The target is a carboxymuconolactone decarboxylase-like domain-containing protein from Pseudomonadota.

Target sequence: MRSWIARRSLRAFARRYGYDVSYLEMMLNESPAGFFKFAPIMKAAAHREAVPIDASFAAKIVGALAEDCGPCTQLVVDMALEAGMAKDQIEAVLRRDPRAMNDATMLGFRFADAVVRRSPNDDEFRDAVRAQWGSKGVIDLTMALQLGRMFPMVKAGLGYAKECRRVSVNGHNVDVVKQAA

Starting nanobody sequence, numbered sequentially along the chain: EVQLVESGGGLVQPGGSLRLSCAASGFSIGIYAMSWVRQAPGKGLEWIGRIRMNGDIFYNPSLESLVTISRDNSKNTLYLQMNSLRAEDTATYYCARALGANGDTESLSGIDVWGQGTTVTVSS

The two are predicted to dock like this:
């Protein structure tokens, strides 16, 4: 009964976002116990209490791009549009164009990028996030970035990953600037 | 250990020019918004302008023709170039670090670090 409800929820999510949930359905079918331990991470990754949506979704997009997951990046873009993040800010993050970013987008982007790349100056961006939104803000962006990208990491480990080359923003395709490895 | 130190103030004749500097320490100015603010004797604080993290600059419209803000990230220094100075430009000029990530483009809101100020006197 629990798995039947979960399968219905996955299919509703797939219809809402046009997102292929087949790796989650496979996980649910083959290991319901594993699936139900994993699934709560979706809510944890959505945690946001101190930062604006622009910063949160900038961090999520950086995470999805770091994992080279086209469908995951598209999902995050669609969620950002639904939450009210401006199209031009989403495009700026996808293109890694800081001149087009507002300060919230920029700070979320720079923090997430520094953390995921293990840059030696990540502390400076963490300090800036803490100055702007407190330790709660650091928690928000860390959860958005790191928990959000766990889904493409798990997807890749299960063999369901697809390369990210283009993402549609409100009906217009945007070429993605890939992060250097 | 976060600190802002202004310099370059002093006495200048009407119509003259002056460049103020603001040396930052304990943080990188390129990863914050930065502002210039002034206070004339006996008056309130007047916002001059702000440079955003992305390099976009916004000026108080009443001062835009008189001032130019710039920064040099390699020297960790913010600049205010003032031209065609008048007696009413006599003031203490402050450098400030701004927390502008909530879309606030002007005013005094979001300032978390102030410099000590440098005094500019415009007198014949």
């Amino acid at each position: 009964m629990r798995s039947w409800i979960a399968r219905r929820s996955l299919r509703a999510f797939a219809r809402r976002y046009g997102y292929d949930v087949s790796y989650l359905e496979m996980m649910l079918n083959e290991s319901p116990a594993g699936f139900f331990k994993f699934a709560p991470i979706m809510k944890a990754a959505a945690h946001r209490e101190a930062v604006p949506i622009d910063a949160s979704f900038a961090a999520k997009i950086v995470g999805a791009l770091a994992e080279d997951c086209g469908p995951c990046t598209q999902l995050v873009v669609d969620m950002a549009l639904e939450a009210g993040m401006a199209k031009d800010q989403i495009e700026a993050v996808l293109r890694r164009d800081p001149r087009a970013m507002n300060d919230a987008t920029m700070l979320g982007f720079r923090f997430a990028d520094a953390v995921v790349r293990r840059s030696p100056n990540d502390d400076e961006f963490r300090d800036a996030v803490r100055a702007q939104w407190g330790s709660k803000g650091v928690i928000d962006l860390t959860m958005a970035l790191q928990l959000g990208r766990m889904f493409p990491m798990v997807k890749a480990g299960l063999g369901y990953a697809k390369e990210c080359r283009r993402v549609s923003v409100n009906g217009h395709n945007v070429d993605v600037v890939k992060q250097a490895a | 250990e976060v600190q802002l130190v202004e310099s370059g103030g002093g006495l200048v004749q009407p119509g003259g020019s002056l460049r103020l500097s603001c040396a930052a320490s304990g943080f990188s100015i390129g990863i914050y918004a930065m502002s210039w603010v002034r206070q004339a004797p006996g008056k309130g604080l007047e916002w001059i302008g702000r440079i955003r993290m992305n390099g976009d600059i916004f000026y108080n419209p009443s001062l835009e023709s008189l001032v130019t803000i710039s920064r040099d990230n390699s020297k960790n220094t913010l600049y205010l170039q003032m031209n065609s100075l008048r007696a009413e430009d006599t003031a203490t000029y402050y450098c400030a670090r701004a927390l502008g990530a909530n879309g606030d483009t002007e005013s005094l809101s979001g300032i978390d670090v102030w410099g000590q100020g440098t005094t500019v006197t415009v007198s014949s």

Every structure and binding change here is computed by a model, not measured.

The first design carries Asp112Ala in the binder's CDR3 loop, where the aspartate only grazes the target's Ala131. It is predicted to perform far worse than the starting sequence, which remains the working design. The model cannot place the variant reliably. So faint a contact doesn't explain the loss, though the aspartate may help shape the loop.

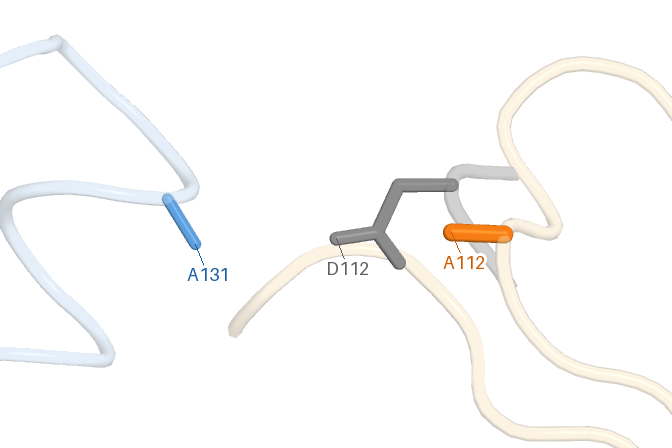
Asp112Ala beside target Ala131, with the old side chain gray, the new one orange and the target blue. Here and below, any dashes link polar atoms that lie close in one sampled model; a bond that most other predictions lack is treated as absent in the text.

Arg97Leu replaces another CDR3 residue that just brushes the target's Ala131. The target is expected to find this a much looser partner, and no dependable binding position emerges. Charged residues at the base of CDR3 often brace the loop, a job leucine may be unable to do.

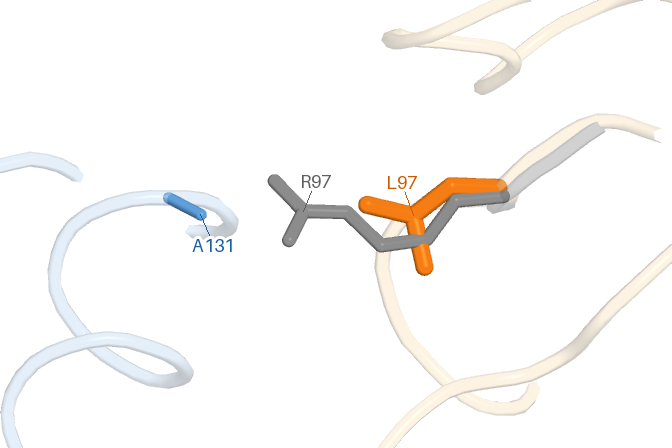
Arg97Leu overlaid on the earlier pose, near target Ala131.

In CDR1, Tyr32Asn changes a residue that rests against the target's Ala128. The computed effect on binding is strongly unfavorable, and the complex becomes uncertain. An aromatic ring probably covers alanine's methyl group in a way a small polar amide cannot.

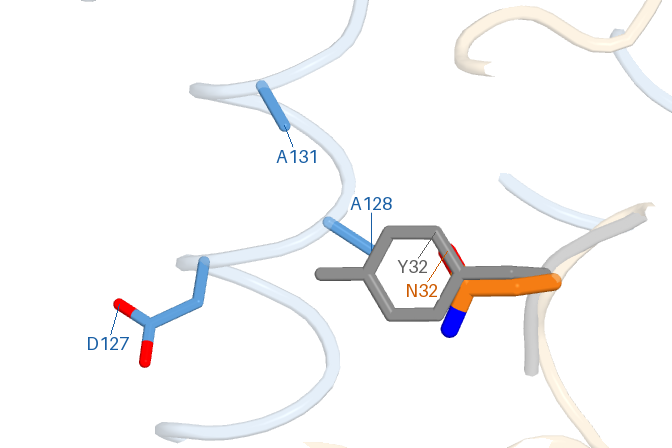
Tyr32Asn overlaid on the earlier pose, with target Asp127, Ala128 and Ala131.

Leu99Gln alters the CDR3 leucine lying against the target's Ala131 and Gln132. Predicted binding is far worse than the working design's, with no trustworthy docking. Glutamine is similar in size but polar, which suggests that this spot needs a greasy side chain.

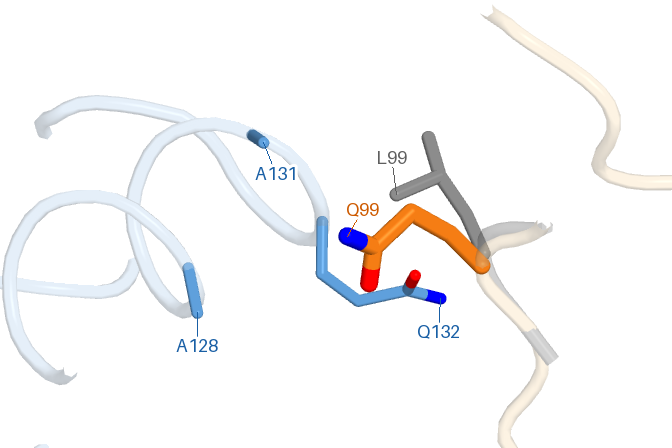
Leu99Gln with target Ala128, Ala131 and Gln132.

Asn54Tyr is in CDR2, where the asparagine touches the target's Arg99 and hydrogen-bonds to the backbone of its Met101. In the model, this design performs far worse than the working design and finds no clear seat on the target. A bulky ring probably cannot reproduce the short amide's bond to the backbone.

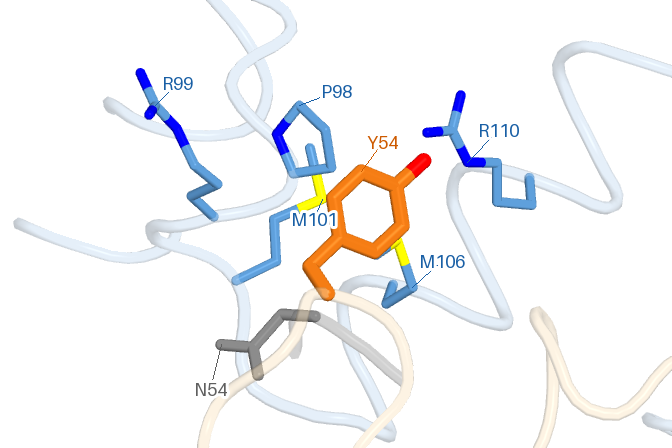
Asn54Tyr overlaid on the earlier pose, with target Pro98, Arg99, Met101, Met106 and Arg110.

Ser107Gly removes a CDR3 side chain that has no lasting contact with the target. The mutation is predicted to make a tighter partner, and this becomes the working design. Glycine makes no lasting contact either, so direct interactions don't explain the gain. Its flexible backbone may let the loop settle more comfortably.

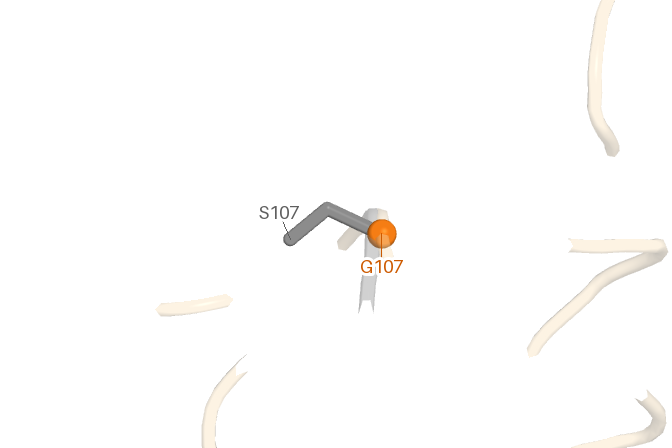
Ser107Gly, with no target residue close enough to draw.

With Gly107 in place, Leu99Lys revisits the leucine that leans on the target's Ala131 and Gln132. The modelled effect on binding is unfavorable. Lysine only skims those residues, and the binder's Ala101 loses contact with the target's Ala104. Like glutamine, a side chain with a polar tip seems a poor substitute for leucine's branched hydrocarbon.

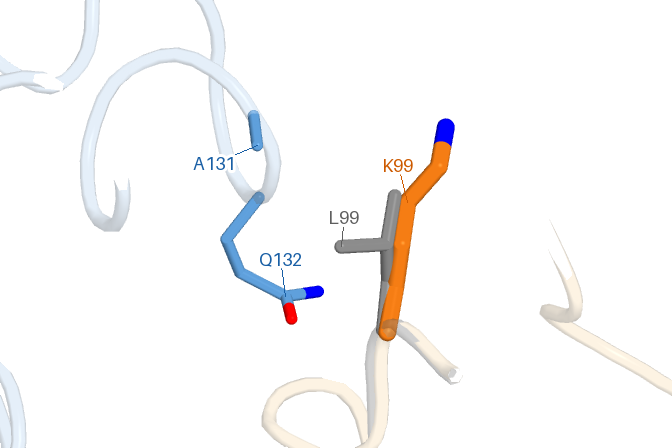
Leu99Lys with target Ala131 and Gln132.

Asn54Gly removes the CDR2 side chain that, in the working design, touches the target's Arg99 and hydrogen-bonds to its backbone at Arg99 and Met101. Computed binding falls far below that of the working design. Glycine holds no stable contact, and the neighboring Met53 lets go of the target's Asp103, although the binder's Arg52 gains a bond to the Met101 backbone. With both tyrosine and glycine faring badly, asparagine's amide appears to anchor this loop.

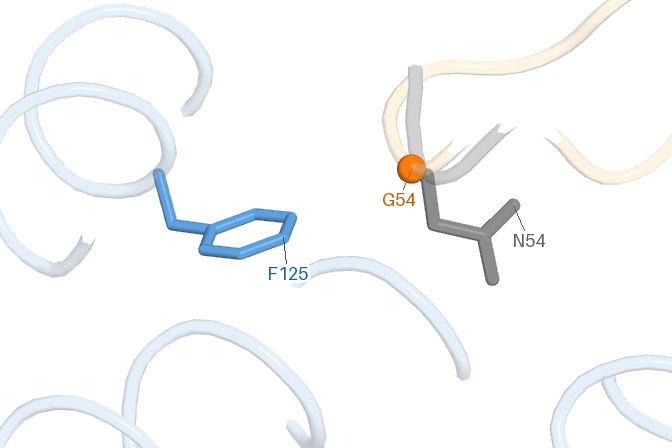
Asn54Gly with the old binder overlaid on the new pose, showing target Phe125.

Ser28Asp changes a CDR1 serine that hydrogen-bonds to the target's Glu124. This design is predicted to do far worse than the working design, and its placement is unreliable. The likely cause is that a hydrogen-bond donor gives way to a negative charge facing another negative charge.

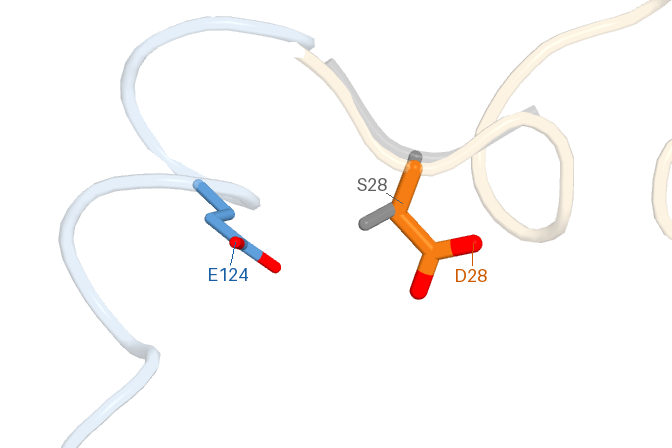
Ser28Asp beside target Glu124.

Nearby, Ile31Gln replaces a CDR1 residue nestled against the target's Glu124 and Phe125. The expected result is a much looser partner, for which the model settles on no convincing complex. Isoleucine presumably suits the phenyl ring and glutamate's hydrocarbon stem better than a flexible polar side chain does.

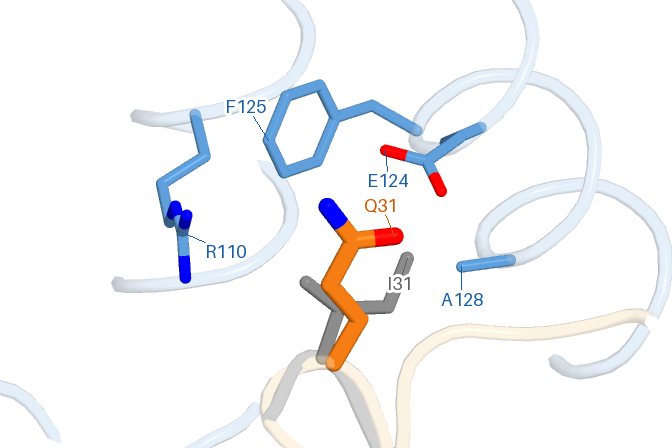
Ile31Gln overlaid on the earlier pose, with target Arg110, Glu124, Phe125 and Ala128.

Tyr32Asn now appears alongside Gly107, again replacing the ring that covers the target's Ala128. Its predicted effect is strongly unfavorable, and the binding position is once more uncertain. The change in CDR3 does not seem to make this ring dispensable.

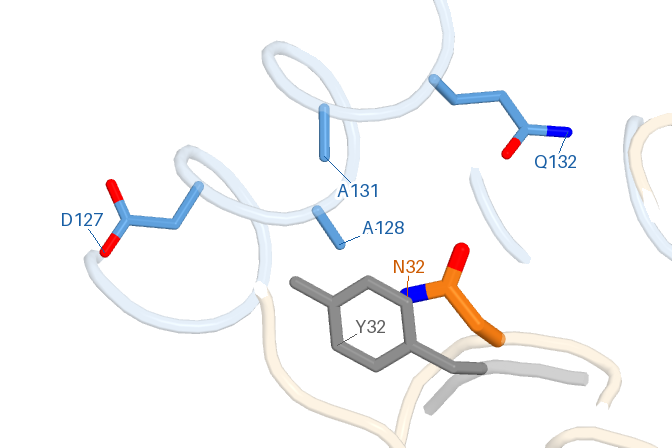
Tyr32Asn with target Asp127, Ala128, Ala131 and Gln132.

Asn102Asp swaps an amide for an acid in CDR3, where the asparagine hydrogen-bonds to the target's Trp133. Modelled binding is worse than the working design's. Aspartate keeps that bond and adds one to the target's Gln132, so the contacts don't account for the decline. One possibility is that pulling a charge partly out of water costs more than the new bond repays.

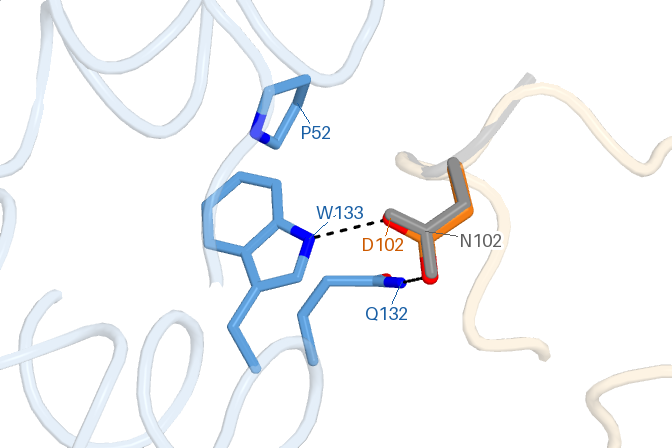
Asn102Asp with target Pro52, Gln132 and Trp133.

Gly100Ser adds a side chain to a CDR3 residue whose backbone hydrogen-bonds to the target's Gln132. It is predicted to outperform the working design, and is carried forward with Ser107Gly. Serine preserves the backbone bond and also hydrogen-bonds to the target's Asp103. A small hydroxyl probably reaches that carboxylate without disturbing the loop.

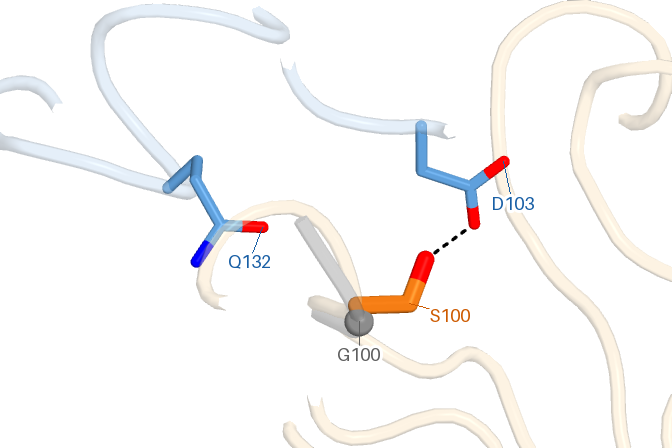
Gly100Ser with target Asp103 and Gln132.

Ser100Phe puts an aromatic ring in place of that serine, which bonds to the target's Asp103 and Gln132. The target is predicted to find this a far looser partner. Phenylalanine keeps the backbone bond and presses against the target's Asp103, Ala104, Leu107, Gln132 and Trp133, but the hydroxyl's bond is gone. Elsewhere, the binder's Ile31 gains contact with target Ala128, while its Gly30 loses a backbone bond to target Arg110 and its Ala101 loses both contact with Asp103 and a backbone bond to Gln132. The ring may wedge the surfaces out of alignment, so more contact need not mean a better fit.

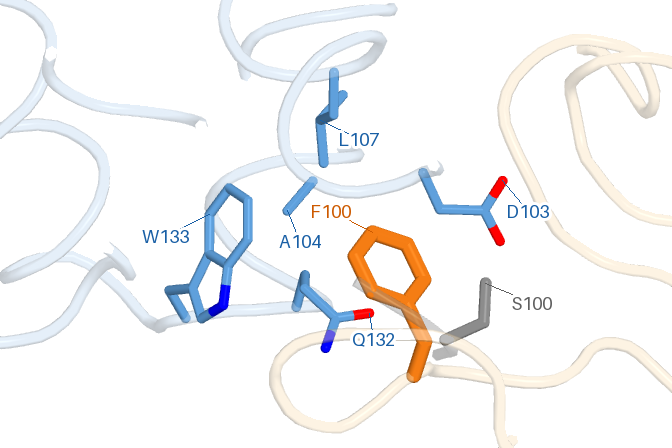
Ser100Phe with target Asp103, Ala104, Leu107, Gln132 and Trp133.

Tyr32Arg exchanges the CDR1 ring on the target's Ala128 for a long, positive side chain. The computed effect on binding is strongly unfavorable. Arginine still reaches Ala128, but the binder's Gly30 loses its backbone bond to the target's Arg110. Taken with the asparagine results, this suggests that tyrosine's broad, rigid ring matters more than simply touching the alanine.

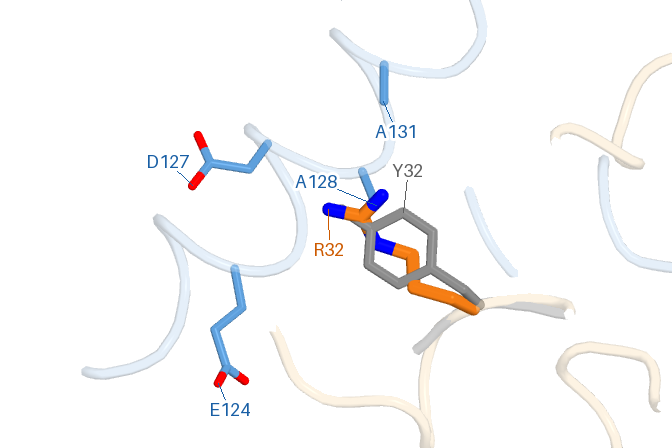
Tyr32Arg with target Glu124, Asp127, Ala128 and Ala131.

Met53His changes a CDR2 residue that lies across the target's Asp103, Met106 and Leu107 and bonds to Asp103 through its own backbone. Predicted binding is far worse than that of the working design. Histidine hydrogen-bonds to the target's Asp103 and Met101 backbone and still touches Asp103 and Met106, but no longer meets Leu107. The bond from the binder's Gly30 to target Arg110 also disappears. Flexible, nonpolar methionine probably fills this patch better than a polar ring.

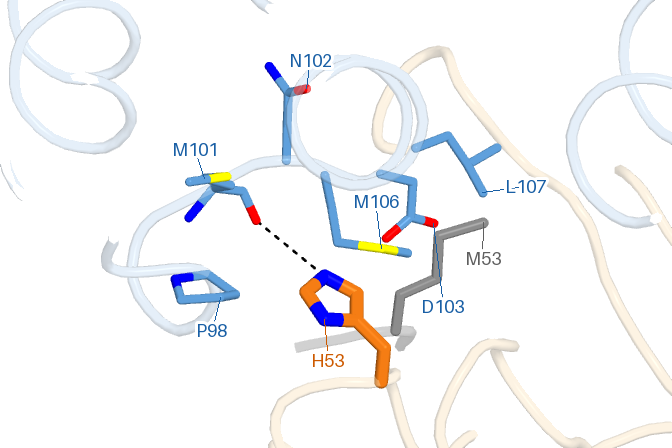
Met53His with target Pro98, Met101, Asn102, Asp103, Met106 and Leu107.

The best design of the series is Ser107Gly/Gly100Ser, which has a confidently modelled interface and is predicted to bind far better than the start.

Its sequence: EVQLVESGGGLVQPGGSLRLSCAASGFSIGIYAMSWVRQAPGKGLEWIGRIRMNGDIFYNPSLESLVTISRDNSKNTLYLQMNSLRAEDTATYYCARALSANGDTEGLSGIDVWGQGTTVTVSS

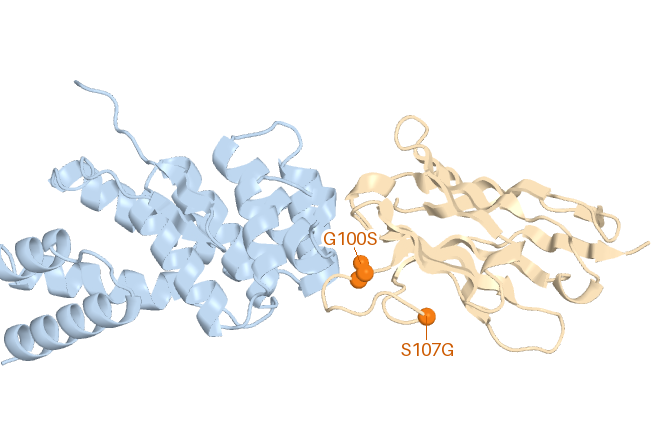
The whole final complex, with the target pale blue, the binder pale orange and Ser107Gly/Gly100Ser as orange spheres.

The predictions favor a binder that lays nonpolar side chains on this target's helices. That means Ile31 on the target's Glu124 and Phe125, aromatic Tyr32 on its Ala128, flexible Met53 on its Met106 and Leu107, and Leu99 on its Ala131 and Gln132.

They also favor small, neutral hydrogen-bonding residues: Ser28 for the target's Glu124, Asn54 for its backbone at Arg99 and Met101, Ser100 for its Asp103, and Asn102 for its Trp133. The binder's Gly30, Ala101 and Arg52, which forms a salt bridge with target Asp103, complete the modelled interface but are never varied. In CDR3, the predictions prefer Gly107 and the native charges of Arg97 and Asp112, perhaps for the sake of loop shape.

They argue against polar replacements at the nonpolar contacts, acids at binder positions 28 and 102, bulky rings at 54 and 100, and removing the side chain at 54.